The target is a DUF3077 domain-containing protein from Pseudomonas, and the sequence used may represent just one domain of it. The site is a mostly helical surface where aliphatic side chains, alanines and glycines lie among polar and charged residues. The binder is a 76-residue minibinder with three helices.

Target sequence: MSPDAAVKPDTLEGHVFTVVKGLSTESILTTLSETLASANAMANDLAFDLEGSRRHVALGLQQLIELGTLLANRALDDIELPQPPR

Starting binder sequence: SFEERAEEAAEYLEEYLEEGFDDDERKEFDKILDLMEDVADRILEILENSDDDDEEEKEELMEEVRQFKRVLRSLR

Predicted complex (target, then binder):
Amino acid sequence: MSPDAAVKPDTLEGHVFTVVKGLSTESILTTLSETLASANAMANDLAFDLEGSRRHVALGLQQLIELGTLLANRALDDIELPQPPR
Amino acid sequence: SFEERAEEAAEYLEEYLEEGFDDDERKEFDKILDLMEDVADRILEILENSDDDDEEEKEELMEEVRQFKRVLRSLR
Repeated sequence: MSPDAAVKPDTLEGHVFTVVKGLSTESILTTLSETLASANAMANDLAFDLEGSRRHVALGLQQLIELGTLLANRALDDIELPQPPR
Repeated sequence: SFEERAEEAAEYLEEYLEEGFDDDERKEFDKILDLMEDVADRILEILENSDDDDEEEKEELMEEVRQFKRVLRSLR
């Protein structure tokens, strides 16, 4: 990890700024993945404690978590610049 | 669409919120909403600081994140 940070390219200031944001962005997205996993685990725990018809709340929470995951993945795609397929 | 899915999830949850949770369950639910709002805020931070040349796509995504935040806030 530390040696990879030392190997960062010393390119144009704008590109260096973008690369630094990309690394910070990758760290933020890792934290987002962990936060989303925590939310999902808590939703599952809540669903397990709920009785009867209230288990539908867990389904609604799962949908919200899936939507948050979708937004996070799309944000990652937008900032990594699309690479040509192939 | 994302907007339709977010609104459907909110309507579904609102039905159960009116009758549904005891105090402990409500606190757990609110914690989940807090985590999701933090996710949304982090995504907006990433997009606002992005120097992407697809500004229309970025703005559309930011709009969806703001809608997502409105849904989360409506459930509190």

All structures and effects described here come from comparing computed models, not from measurement. Each step mutates the baseline, the best design so far, and is compared with it. Mutations always refer to the binder.

Step 1 introduces L61W in helix 3, where the leucine rests against target R74 and A75. The mutation is expected to reduce affinity. Tryptophan keeps R74 and reaches D78 but loses A75, suggesting that the ring is too large to settle where leucine sits.

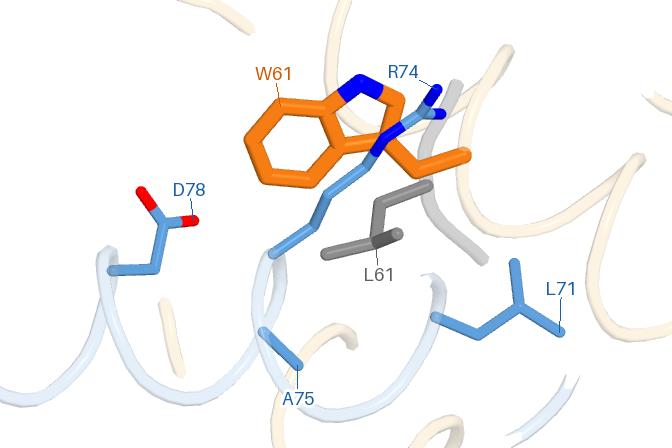
Binder mutation L61W near target L71, R74, A75 and D78, with the old side chain in gray, the new one in orange and target residues in blue. Only one of the repeated predictions is pictured each time, with dashes for its possible hydrogen bonds; the text counts only contacts that most of the models share.

Step 2 combines K31S in helix 2 with E64R in helix 3. The lysine lies against target M42, and the glutamate forms a salt bridge with target R74. Affinity is expected to fall. Serine only grazes M42, while the new arginine puts a positive charge beside R74. Replacing attraction with repulsion is a plausible cause, although the shorter side chain at 31 may contribute.

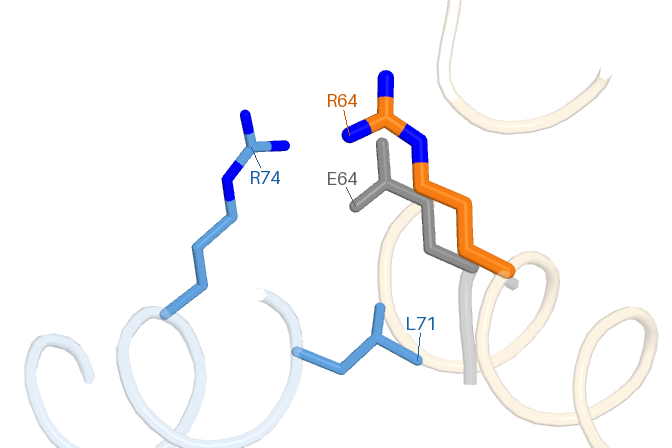
E64R beside target L71 and R74.

Step 3 pairs L13H with L35Y. Binder L13, in helix 1, contacts target V57, G60 and L64; binder L35, in helix 2, covers target T35, S38 and A39. The pair is expected to reduce affinity sharply. The model no longer places the binder reliably, so new contacts cannot be assigned. Either ring could crowd the target helix facing it.

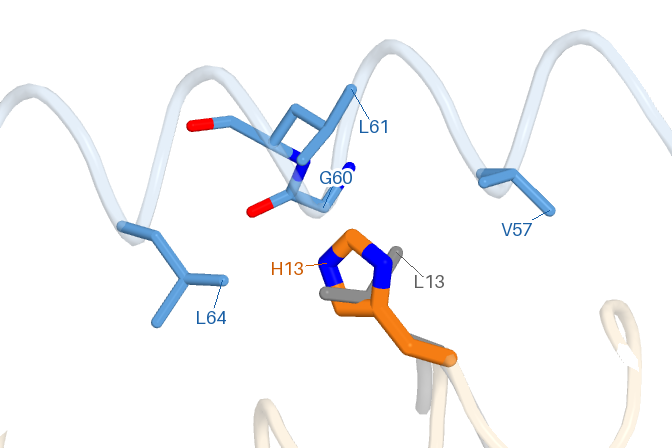
L13H with target V57, G60, L61 and L64.

Step 4 makes R5Y, replacing a helix 1 arginine that touches target L67, and L35H, again opposite target T35, S38 and A39. A large loss of affinity is expected, and the binding mode becomes uncertain. Together with step 3, this suggests that rings fit poorly over these small target residues, though neither step changes position 35 alone.

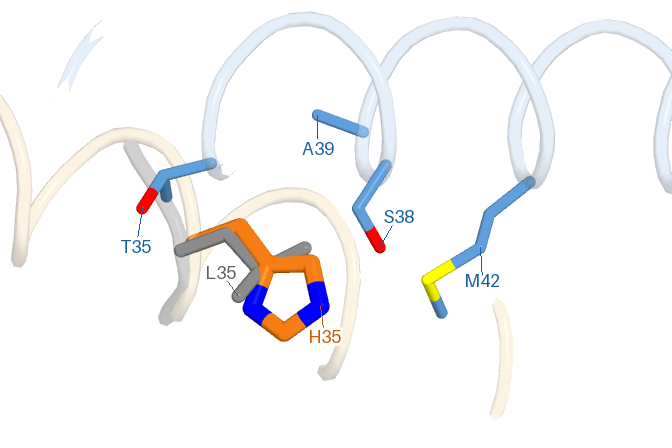
L35H with target T35, S38, A39 and M42.

Step 5 introduces F21T and E28A. The phenylalanine, in the loop after helix 1, meets target L50 and V57, while the helix 2 glutamate lies against target L46, near the like-charged D49. These mutations are expected to reduce affinity greatly. No dependable arrangement of the complex emerges. Both side chains shrink, and the lost nonpolar surface may outweigh any relief of repulsion.

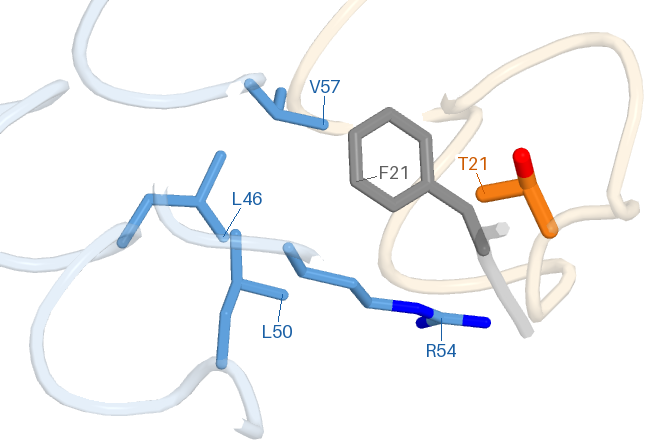
F21T near target L46, L50, R54 and V57.

In step 6, the mutations are L13N and F68N. The leucine contacts target V57, G60 and L64, and the helix 3 phenylalanine spans target L64, L67, G68 and L71. Expected affinity drops steeply, and the model cannot settle on a placement. An asparagine facing the leucine-rich patch at position 68 is a likely liability, but its effect is not separated from that of L13N.

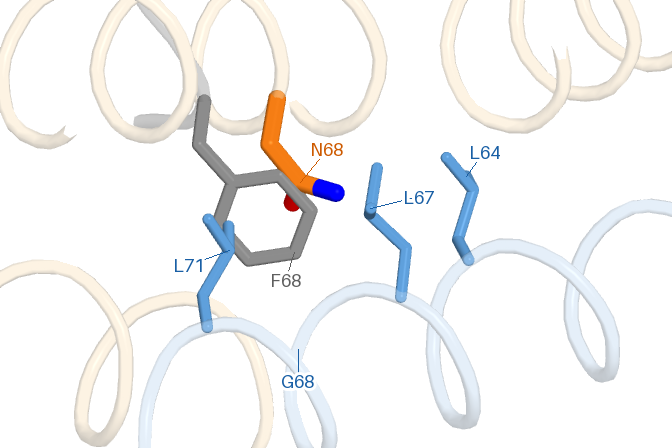
F68N facing target L64, L67, G68 and L71.

Step 7 couples L61G, removing the side chain that touches target R74 and A75, with F68L at the same leucine-rich patch. Affinity is expected to stay about the same, and the baseline is kept. Glycine makes no lasting contact, and the new leucine retains only target L71. Elsewhere, binder L13 gains target L61, binder Y16 gains S53 and binder I46 gains A75, which may offset the losses.

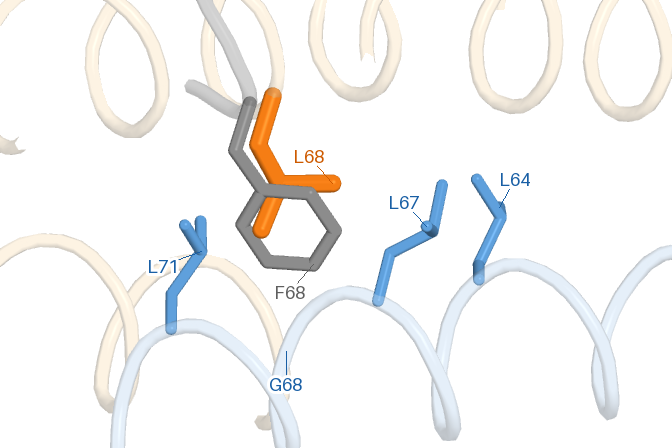
F68L with target L64, L67, G68 and L71.

Step 8 tests V65F alone, at a helix 3 valine touching target L71. It is expected to reduce affinity severely. The complex is too uncertain for contacts to be read, but a phenyl ring probably needs more room than this position offers.

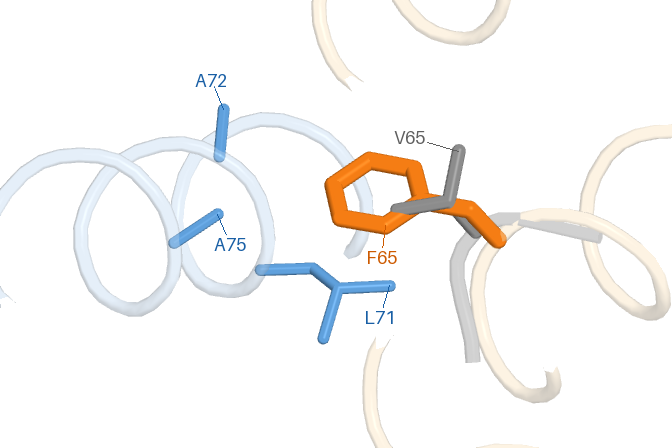
V65F near target L71, A72 and A75.

Step 9 applies F68Q to the ring that covers target L64, L67, G68 and L71. Much lower affinity is expected. Glutamine forms a hydrogen bond to the backbone of target L64 but gives up the nonpolar contacts. The bond apparently cannot repay the cost of placing an amide among leucines.

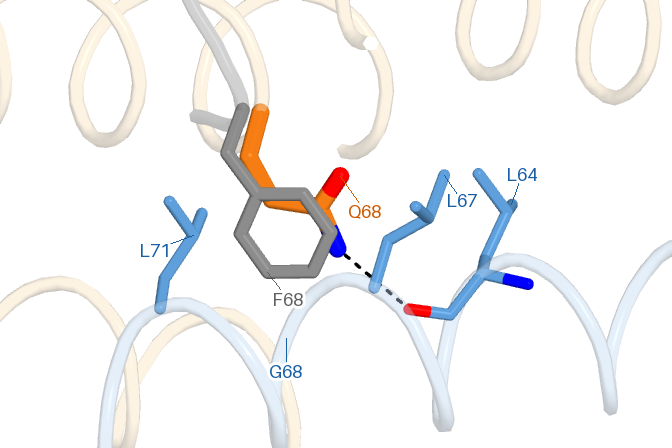
F68Q against target L64, L67, G68 and L71.

Step 10 replaces the same ring, over the same target residues, through F68M. This is expected to reduce affinity, though less than glutamine does. Methionine holds target L67, G68 and L71 but loses L64. Nonpolar character seems to matter here, yet contact area alone does not explain the series, since leucine touches less and is tolerated alongside L61G.

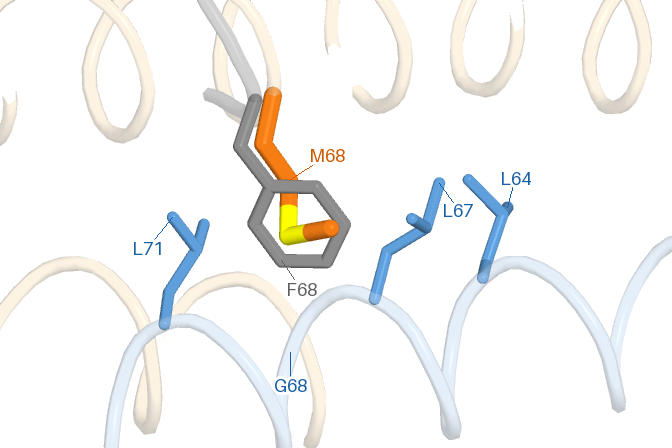
F68M against target L64, L67, G68 and L71.

Step 11 introduces D53R in the loop between helices 2 and 3, where the aspartate has no persistent target contact. The mutation is expected to enhance affinity and enters the baseline. Arginine forms a salt bridge with target D78, lies along A75 and D78, and donates hydrogen bonds to the backbone of R74 and A75. Binder E57 also ceases to sit close to D78. A long, positive side chain probably suits this spot because the binder otherwise presents acidic residues to an acidic neighbor.

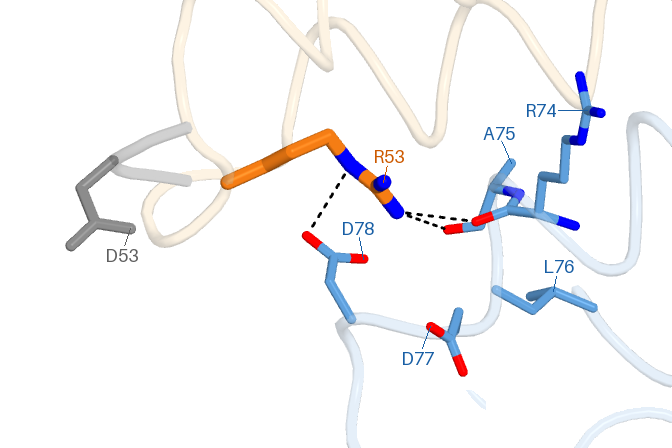
D53R near target R74, A75, L76, D77 and D78, with the old binder superimposed on the new pose.

Step 12 combines Y12W and S50T. The helix 1 tyrosine contacts target H56, L59 and G60, and the loop serine hydrogen-bonds to target D78. Little change in affinity is expected, so neither is adopted. Tryptophan keeps H56 and L59 but loses G60, while threonine trades the hydrogen bond for contact with target I79. Gains and losses may roughly cancel.

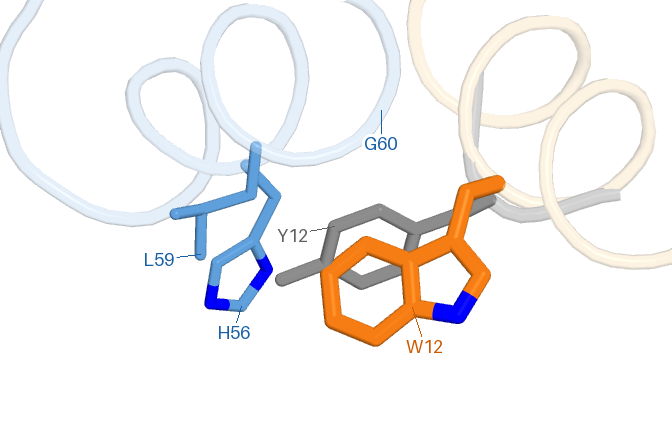
Y12W beside target H56, L59 and G60.

Step 13 makes L13D and M36T. The leucine now touches target V57, G60, L61 and L64, and the helix 2 methionine touches target L36, A39 and I65. The pair is expected to leave affinity essentially unchanged and is not retained. Aspartate has no stable contact, and threonine keeps only I65. Binder I32, L33 and L35 gain target A39, L61 and M42, respectively, which may compensate. Tolerance of aspartate suggests that leucine at 13 is dispensable, and that the partner mutations may explain much of steps 3 and 6.

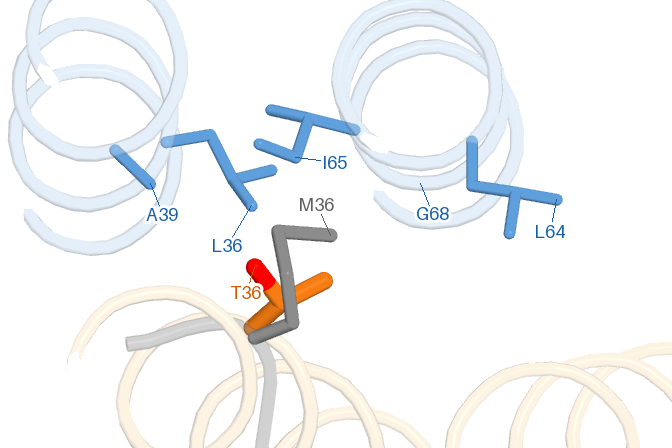
M36T with target L36, A39, L64, I65 and G68.

Step 14 places D51P at a loop position lacking regular contact with the target. No appreciable effect on affinity is expected, and the baseline stands. Proline also stays clear of the target, consistent with a position outside the interface.

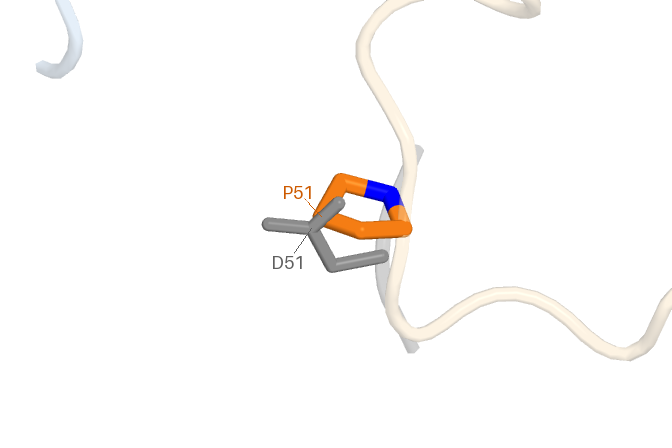
D51P, with no target residue close enough to be drawn.

Step 15 introduces V39I in helix 2, where valine nestles against target L32, T35 and L36. The added methylene is expected to reduce affinity drastically. Isoleucine touches the same residues, so the local contacts do not explain the result. Binder Y12 loses target L59 and G60, hinting that extra bulk at a tight spot shifts the whole binder.

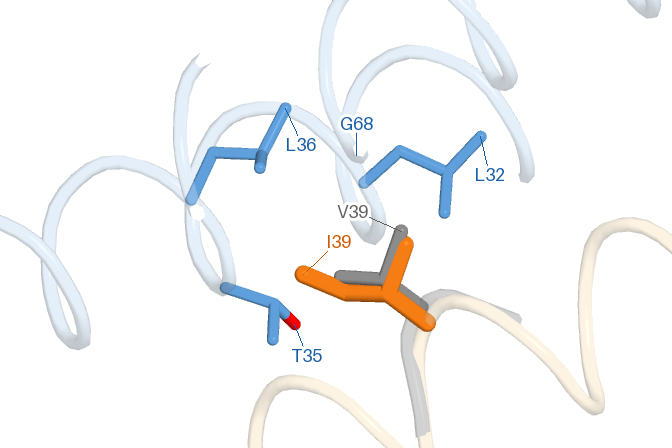
V39I among target L32, T35, L36 and G68.

Step 16 pairs L13V with R42I. The leucine contacts target V57, G60, L61 and L64, and the helix 2 arginine lies against target T31 and L32. Together they are expected to enhance affinity, and both are carried forward. Valine touches only G60, isoleucine keeps L32, and binder E19 gains a hydrogen bond to target S53. Isoleucine may suit L32 better than a charged residue does, or a smaller residue at 13 may let helix 1 reseat; the contributions are not separable.

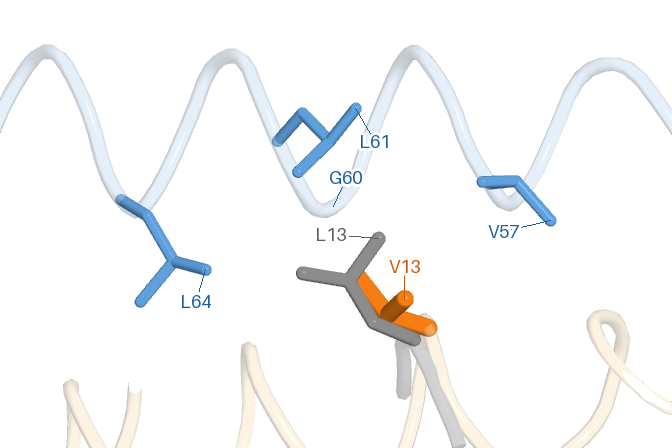
L13V with target V57, G60, L61 and L64.

Step 17 introduces F21Y, at the loop ring touching target L50 and V57, and E45F, at a helix 2 glutamate with no consistent contact. Affinity is expected to rise, and both join the baseline. Tyrosine preserves the ring's contacts, adds target R54 and hydrogen-bonds to its backbone. The new phenylalanine reaches target I28. Either the added polar anchor or the extended nonpolar coverage could account for the gain.

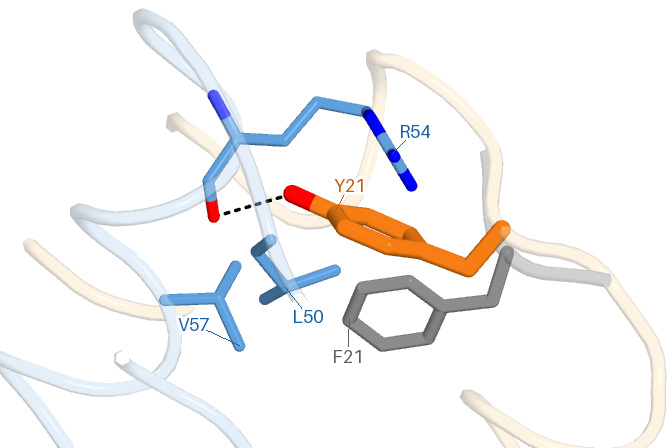
F21Y next to target L50, R54 and V57.

Step 18 combines E19Q and K31R. The helix 1 glutamate hydrogen-bonds to target S53 and touches R54, while the lysine rests on target M42. Expected affinity is about level with the baseline, which is retained. Glutamine keeps those contacts, lies against S53 and adds a hydrogen bond to the R54 backbone, and arginine still meets M42. Both replacements appear to do much the same work as the originals.

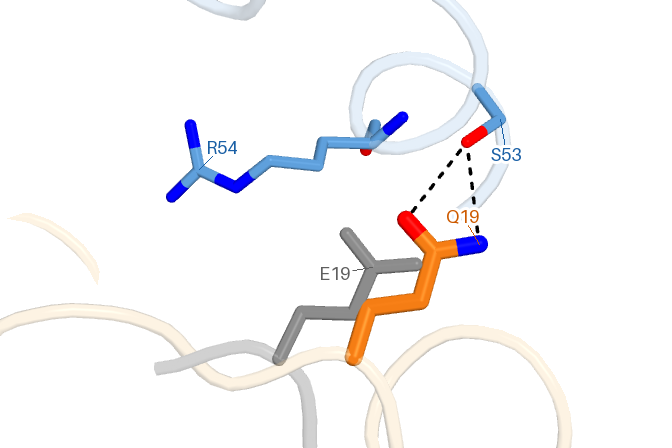
E19Q beside target S53 and R54.

The best design overall is that of step 17, carrying L13V, F21Y, R42I, E45F and D53R. Its interface is modelled with confidence, and its expected affinity is far above that of the starting binder.

Final binder sequence: SFEERAEEAAEYVEEYLEEGYDDDERKEFDKILDLMEDVADIILFILENSDDRDEEEKEELMEEVRQFKRVLRSLR

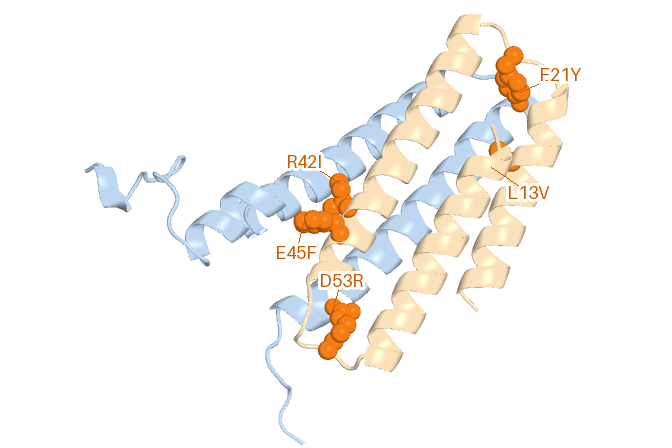
The final complex, with the target in pale blue, the binder in pale orange and side chains that differ from the start as orange spheres.

For this target, the predictions favor a closely fitted nonpolar core with complementary polar groups at its edges. Binder helix 2 carries much of that core through I32, L35, V39 and I43, with valine preferred to isoleucine at 39. Helix 3 is best served by a compact residue at 65 and a nonpolar one at 68, where phenylalanine outperforms methionine and glutamine against the target's leucines. At the margins, the models favor arginine at 53 for target D78 and, tentatively, glutamate at 64 for target R74. Tyrosine at 21 near target L50, R54 and V57, valine at 13, and nonpolar residues at 42 and 45 facing target L32 and I28 are also favored, although each is supported only as part of a pair. The predictions argue against extra bulk at binder positions 39, 61 and 65 and against an amide at 68. With less certainty, they also disfavor rings at 35, small side chains at 21 and 28 together, and a positive charge at 64.